# Fitting a nanobody to a Straboviridae internal head protein

This site on a Straboviridae internal head protein posed a problem of mixed chemistry. Its strands and loops placed greasy valines beside acidic and basic side chains, so a binder had to cover hydrocarbon without leaving buried charges unpaired.

Target: MKTFDEFLNESKDFSVEFQYRFSKYDEIEGYRAVIIGSKNENDVVDVIEAKDLKTILNSSKFKKFNISKAIVAKTEVNLNSKDIEKALKSTL

Starting nanobody: QVQLVETGGGLVQAGGSLRLSCATSGFTGRIYFEGWYRQAPGKERELVASILSGRRIDYADSVKGRFTISRDNAKNTISLEMNSLKPDDTAVYYCNIAELGGSFKDNWGQGTQVTVSS

Predicted complex (target, then binder):
């Protein structure tokens, strides 16, 4: 049986996967930050979208997650707009 | 590859109901997002309803209490039940899925027109 403290400590650290958001005309419309729980890599707990990466990274919705790992296309990246954008562009 | 086909649109009077369906096939990755969007003339596409990781359902404020999103795993379909329709609901409706890992091209179908007359 899990204690109350053990329950509270589950899923404290999160990963984030960044993706482009495309229009139906294959044009980049913006970005997604997909928040993934640390205990189950299939457990997406939130998605944050904006037209630019800095809006996502500076948002209160994003900042409330303790991000331990940032990913683009299965590759770990530094959590800043320049490195994320560079990695996203290499997927094109 | 991934295919999305929207059906169920049409012309309906205000106060009426429609049920949209999205047939889905060809997934190879880990699906985390399934949703319905709409786009009216002169407006940006907006998210109407979504299912996150098969369990968290969210609705736009403008449709809460009137629309219901669901998934039928046996038929691989995503449905949008629309009740108490208003002229402001007039738009082309699109379903969409998103997958984790690798390619991130969004999957969009042709959409289905919903027209609500006053």
């Amino acid at each position: 049986m899990k204690t109350f403290d053990e329950f509270l400590n589950e899923s404290k650290d999160f990963s984030v996967e960044f993706q482009y958001r495309f229009s139906k005309y294959d044009e980049i419309e913006g970005y997604r930050a997909v928040i993934i729980g640390s205990k189950n890599e299939n457990d997406v707990v939130d998605v944050i979208e904006a037209k630019d990466l800095k809006t996502i990274l500076n948002s209160s919705k994003f900042k409330k997650f303790n991000i331990s790992k940032a990913i683009v296309a299965k590759t770990e990246v530094n959590l800043n707009s320049k490195d994320i954008e560079k990695a996203l562009k290499s997927t094109l | 590859q991934v295919q999305l086909v929207e059906t169920g649109g049409g012309l309906v009077q205000a106060g009426g109901s429609l049920r949209l369906s999205c047939a889905t096939s060809g997934f190879t990755g880990r699906i985390y997002f399934e949703g319905w969007y709409r786009q009216a003339p002169g407006k940006e596409r907006e998210l109407v309803a979504s299912i996150l990781s098969g369990r968290r359902i969210d609705y736009a404020d403008s449709v809460k209490g009137r629309f219901t999103i669901s998934r039928d795993n046996a038929k691989n379909t995503i449905s949008l039940e629309m009740n108490s329709l208003k002229p402001d609901d007039t738009a082309v409706y699109y379903c969409n899925i998103a997958e984790l890992g690798g390619s991130f091209k969004d999957n969009w179908g042709q959409g289905t027109q919903v027209t609500v007359s006053s």

All structures and changes in binding were computed, not measured in the lab. Numbering runs sequentially along each chain, following no antibody scheme. Replacements were always in the binder, mostly in its binding loops (CDRs), and target residues are labelled as such.

## p.Arg30Val/p.Tyr32Ile/p.Leu52Phe/p.Ser53Arg

For this binder, these replacements were predicted to hinder binding severely. In CDR1, Arg30 had hydrogen-bonded to target Asn42, and Tyr32 to target Gln19 while covering nearby valines. Valine and isoleucine side chains cannot make such bonds, although the mutant, also altered in CDR2, gave no reliable structure to inspect.

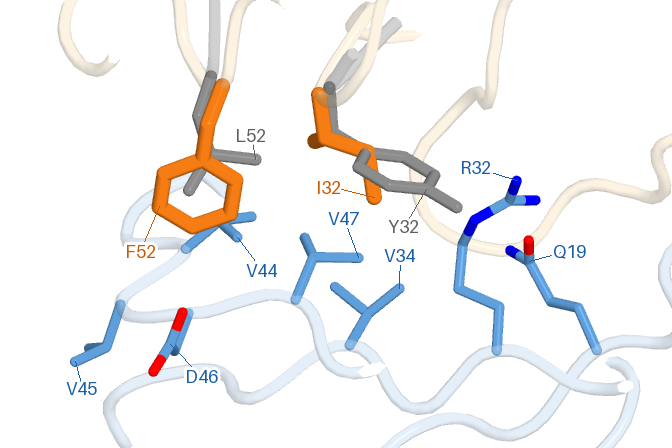
Binder p.Tyr32Ile and p.Leu52Phe near target Gln19, Val44 and Asp46, with old side chains gray, new ones orange and target residues blue. These views use one predicted model apiece and draw its polar contacts as dashes; the text counts only contacts that most of the models share.

## p.Leu52Gln/p.Gly101Asp

This pair was evaluated computationally, and the call was strongly unfavorable. Leu52 had rested against target Val44 and Asp46, while the backbone of Gly101 in CDR3 bonded to target Glu17. Placement became uncertain, but lost hydrophobic contact and repulsion between acids were plausible causes.

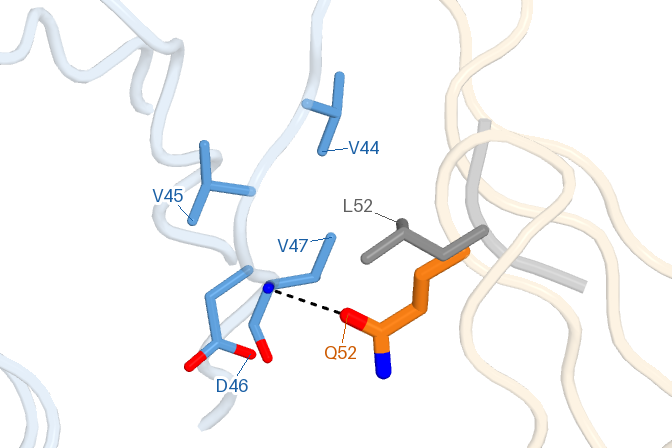
Binder p.Leu52Gln beside target Val44 and Asp46.

## p.Ser53Lys/p.Phe104Trp

Versus the best design so far, this mutant was predicted to bind worse. Ser53 had bonded to the backbone of target Val44, and Phe104 in CDR3 had lain against target Glu17, Gln19 and Ala73. Either larger side chain might have crowded the interface, which could not be modelled confidently.

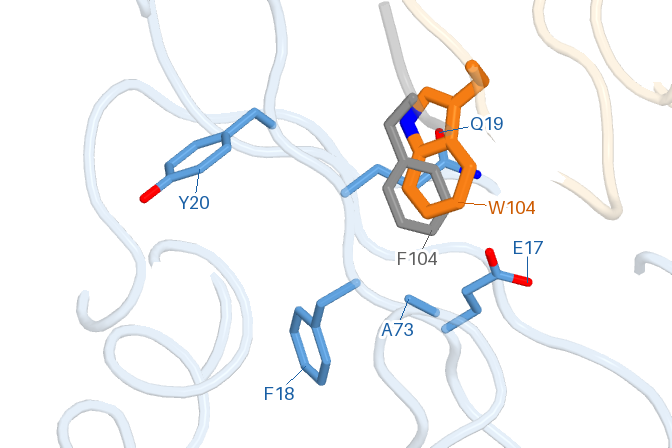
Binder p.Phe104Trp near target Glu17, Gln19 and Ala73.

## p.Leu100Phe/p.Phe104Ile

These CDR3 replacements were expected to hinder binding greatly. Leu100 had nestled against target Glu17, Val34 and Ile36. Both positions stayed hydrophobic, suggesting that shape mattered too, though no dependable complex emerged.

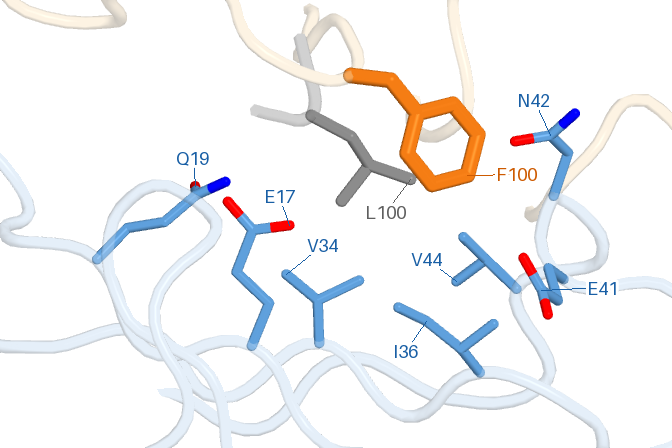
Binder p.Leu100Phe near target Glu17, Val34 and Ile36.

## p.Tyr32Leu/p.Arg55Tyr/p.Arg56Thr/p.Phe104Val

The computed call on this combination was strongly unfavorable. In CDR2, Arg55 and Arg56 had formed salt bridges with target Asp43 and Asp46, respectively. Losing those charges and the rings at 32 and 104 offered several possible explanations, with no trustworthy structure to separate them.

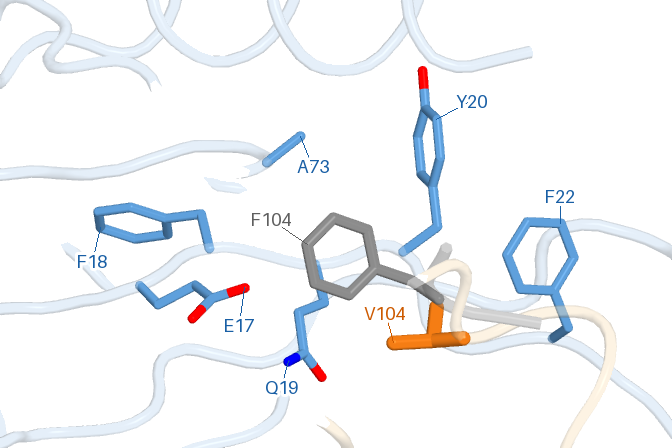
Binder p.Phe104Val near target Glu17, Gln19 and Ala73.

## p.Tyr32Trp/p.Gly101Thr

Against the best design so far, modelled binding was weaker, and the new contacts were uncertain. Tryptophan may have fitted poorly where Tyr32 met target Gln19 and the valines, or threonine may have restricted the backbone facing target Glu17.

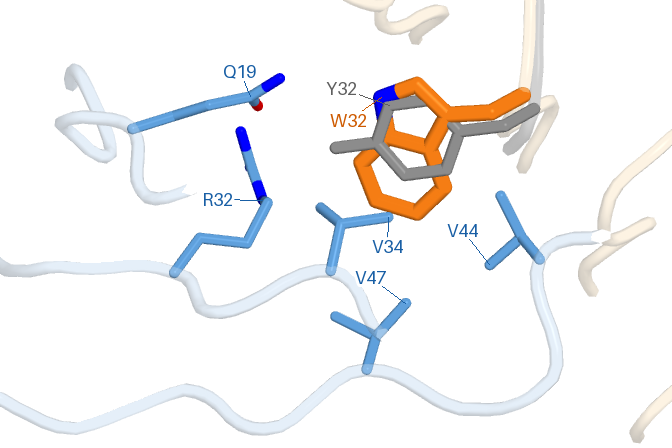
Binder p.Tyr32Trp among target Gln19, Val34, Val44 and Val47.

## p.Arg55Tyr/p.Leu100Met/p.Gly102Asp/p.Asp106Ser

These replacements were predicted to hinder binding. They removed the charges pairing Arg55 with target Asp43 and Asp106 with target Arg32, altered a hydrophobic contact at 100, and added an acid where Gly102 had grazed target Ala73. Without a settled pose, the cause remained open.

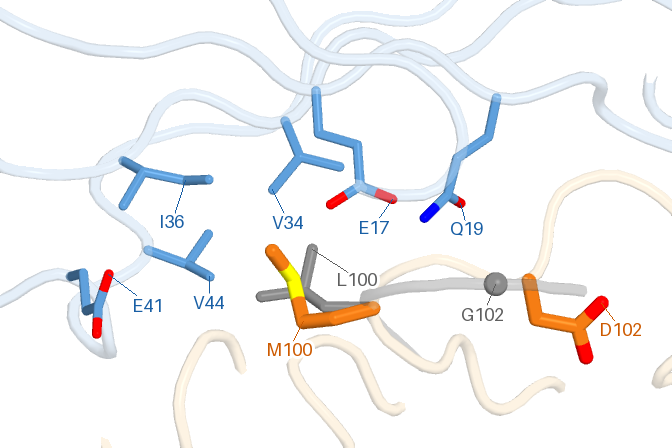
Binder p.Leu100Met and p.Gly102Asp with target Glu17, Val34 and Ile36.

## p.Phe104Leu/p.Asp106Asn

The computed verdict on this pair was favorable. Leu104 kept the contact with target Gln19 but left target Glu17 and Ala73. Asn106 gave up the salt bridge to target Arg32 and the contacts with target Phe22, instead bonding through its backbone to target Asp26. A neutral amide may have suited that acidic neighbor better, but the contacts did not fully explain the gain. Both replacements were carried forward.

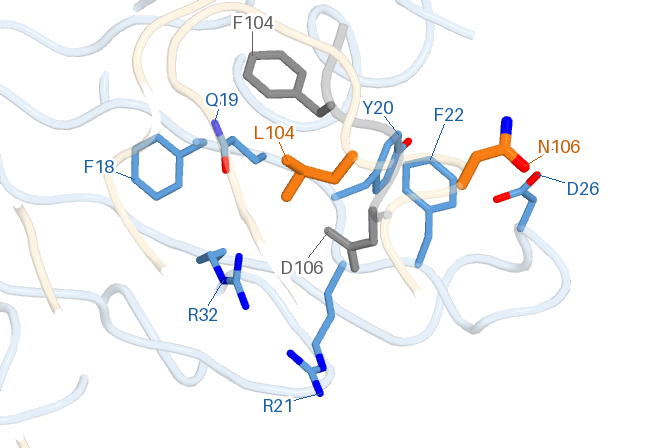
Binder p.Phe104Leu and p.Asp106Asn near target Gln19, Phe22, Asp26 and Arg32.

## p.Tyr32Gln/p.Arg55Lys/p.Gly101Leu/p.Lys105Ser

Versus the new best design so far, this mutant was predicted to bind far worse, with no clear pose. Tyr32 had by now bonded to target Arg32 as well as Gln19, and Lys105 had leaned on target Phe22 and Asp26. Glutamine and serine probably covered less surface, though the other replacements could have contributed.

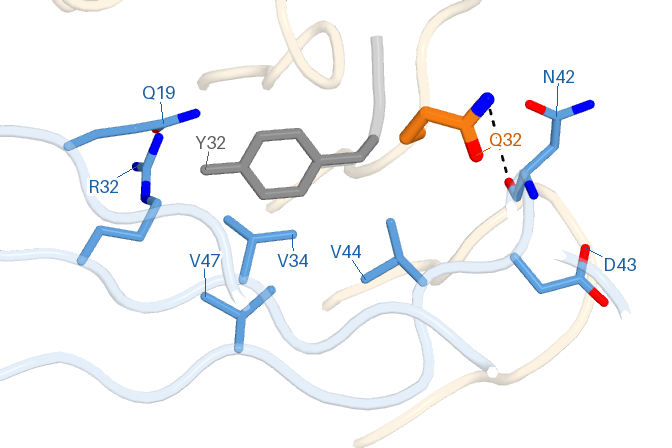
Binder p.Tyr32Gln near target Gln19, Arg32 and Val34.

## p.Arg30Leu/p.Ser53Tyr/p.Lys105Glu/p.Asn106Tyr

In the model, these replacements hindered binding heavily and left the docking uncertain. Glu105 may have repelled target Asp26, while tyrosine may have been too bulky where Ser53 had bonded to the target backbone.

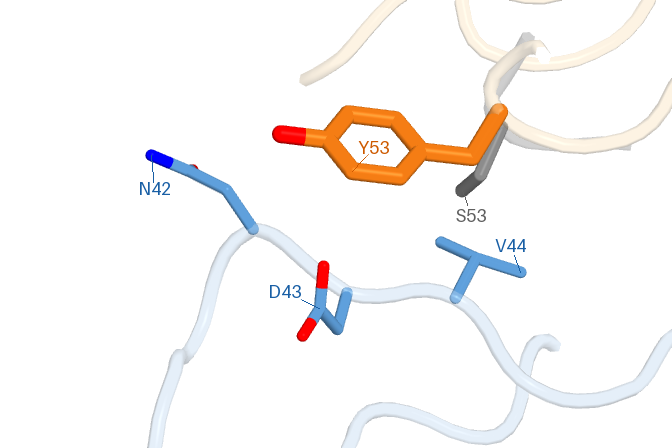
Binder p.Ser53Tyr, laid onto the earlier design's pose, beside target Asn42, Asp43 and Val44.

## p.Leu52Phe/p.Leu104His

The prediction for this pair was strongly unfavorable. Phe52 touched target Val47 instead of leucine's partners, target Val44, Val45 and Asp46, while His104 still met target Gln19. Arg30 lost its bond to target Asn42, and Lys105 its contact with target Asp26. The binder seemed to have shifted, and a new salt bridge from framework Glu44 to target Lys51 did not compensate.

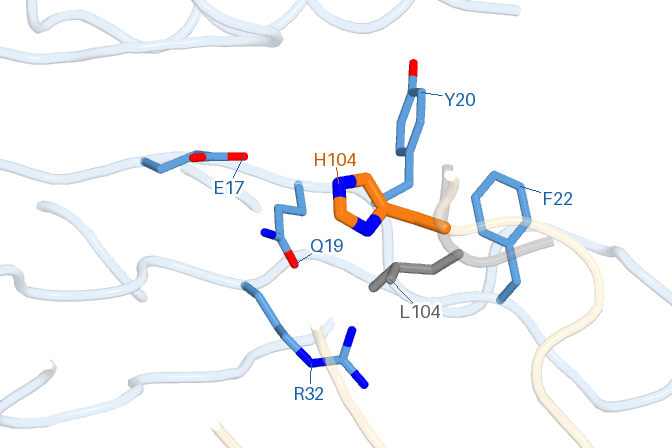
Binder p.Leu104His near target Glu17, Gln19 and Phe22.

## p.Tyr32Phe/p.Arg56Gly/p.Leu104Ile/p.Lys105Asp

Relative to the best design so far, predicted binding was much poorer. Phe32 lacked tyrosine's hydrogen-bonding hydroxyl, Gly56 could not pair with target Asp46, and Asp105 brought like charge toward target Asp26. Any of these might have mattered, but no credible complex was obtained.

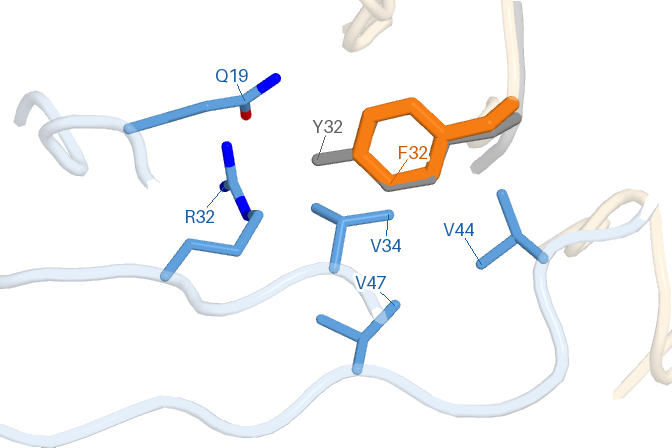
Binder p.Tyr32Phe near target Gln19, Arg32 and Val44.

## p.Arg30Asn/p.Tyr32His/p.Leu100Gly/p.Ser103Trp

This set was expected to hinder binding sharply and gave no firm pose. Ser103 had lacked a steady partner, but Tyr32 and Leu100 had both covered target Val34 and Val44. Shrinking them probably uncovered that hydrophobic patch.

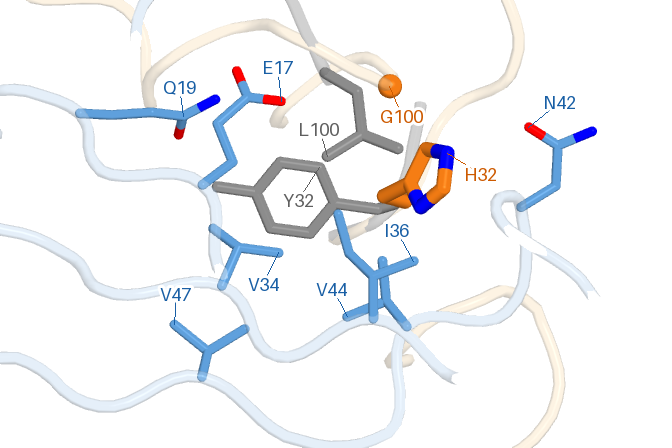
Binder p.Tyr32His and p.Leu100Gly, laid onto the earlier design's pose, near target Val34, Ile36 and Val44.

## p.Phe33Trp/p.Leu52Asn/p.Asn96Lys/p.Gly101Ser

The computed call here was strongly unfavorable. Phe33 had made no lasting contact, and Asn96 in CDR3 had only brushed target Arg32. Lys96 might have repelled that arginine, and polar Asn52 might have suited target Val44 poorly, though the mutant could not be placed reliably.

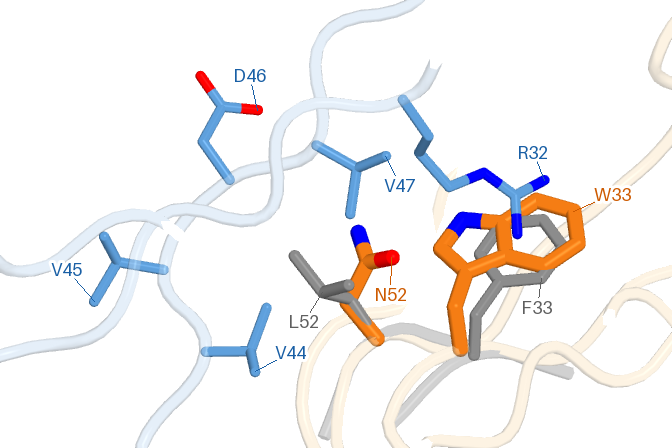
Binder p.Leu52Asn and p.Phe33Trp, laid onto the earlier design's pose, near target Arg32, Val44 and Asp46.

## p.Arg30Tyr/p.Ser53Asn/p.Asn96Asp/p.Ala98Gly

Versus the best design so far, this mutant was predicted to bind far better. Asp96 formed salt bridges with target Arg21 and Arg32, and framework Arg45 no longer sat close to the like charge of target Arg21. Asn53 bonded to the backbone of target Asn42 as well as Val44. Tyr30 lay against target Asn42 without arginine's hydrogen bond, and Gly98, like alanine, hardly touched target Arg32.

Elsewhere, Asn106 gained bonds to the backbone of target Ser23 and Lys24, while Arg55 lost its salt bridge. Better charge pairing and backbone bonding plausibly explained the gain, but no replacement was tested alone. All were carried forward.

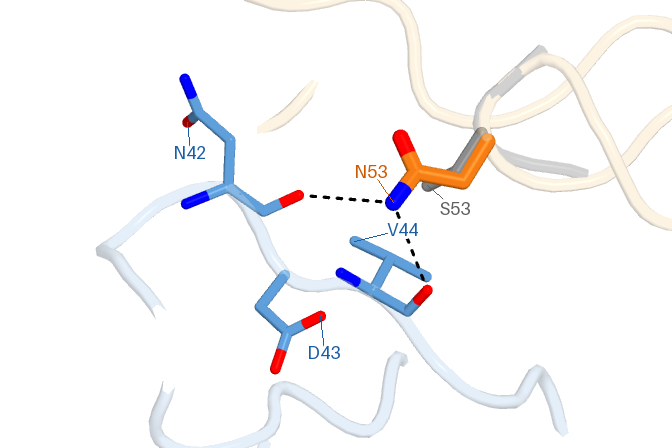
Binder p.Ser53Asn beside target Asn42, Asp43 and Val44.

## p.Tyr30Ser/p.Gly101Pro

For the updated binder, this pair was predicted to hinder binding. Ser30 scarcely reached target Asn42. Pro101, lacking a backbone NH, lost the bond to target Glu17 and touched target Lys74 instead. Tyr32 also stopped packing against target Gln19, suggesting a wider loosening.

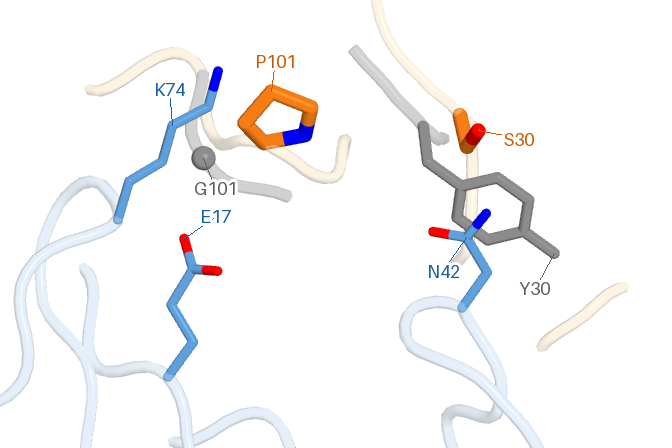
Binder p.Gly101Pro and p.Tyr30Ser near target Glu17, Asn42 and Lys74.

## What the predictions favored

The best design overall carried p.Arg30Tyr/p.Ser53Asn/p.Asn96Asp/p.Ala98Gly/p.Phe104Leu/p.Asp106Asn. Its interface was modelled confidently, and its predicted binding far exceeded the starting nanobody's.

Final nanobody: QVQLVETGGGLVQAGGSLRLSCATSGFTGYIYFEGWYRQAPGKERELVASILNGRRIDYADSVKGRFTISRDNAKNTISLEMNSLKPDDTAVYYCDIGELGGSLKNNWGQGTQVTVSS

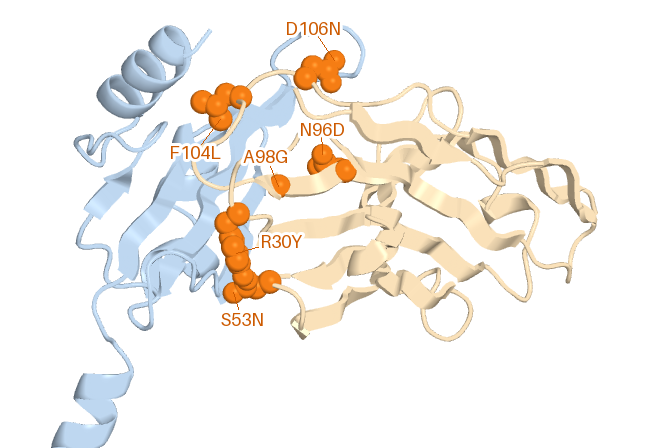
The whole final complex, with the target pale blue, the binder pale orange and side chains differing from the start as orange spheres.

The predictions favored covering the target's valines with Tyr32, Leu52 and Leu100, with the tyrosine also bonding to target Gln19 and Arg32. They favored opposite charges nearby: Asp96 for target Arg21 and Arg32, Arg56 for target Asp46, and framework Glu44 and Arg45 for target Lys51 and Glu29. Compact amides at 53 and 106 suited exposed target backbone, while Tyr30 met target Asn42, Gly101 bonded to target Glu17, and Leu104 lay against target Gln19.

Because replacements always came in groups, the warnings were inferences. The predictions argued against replacing Tyr32, Leu52, Leu100 or Gly101, against long or bulky side chains at 53, and against like charges facing target Arg32 or Asp26.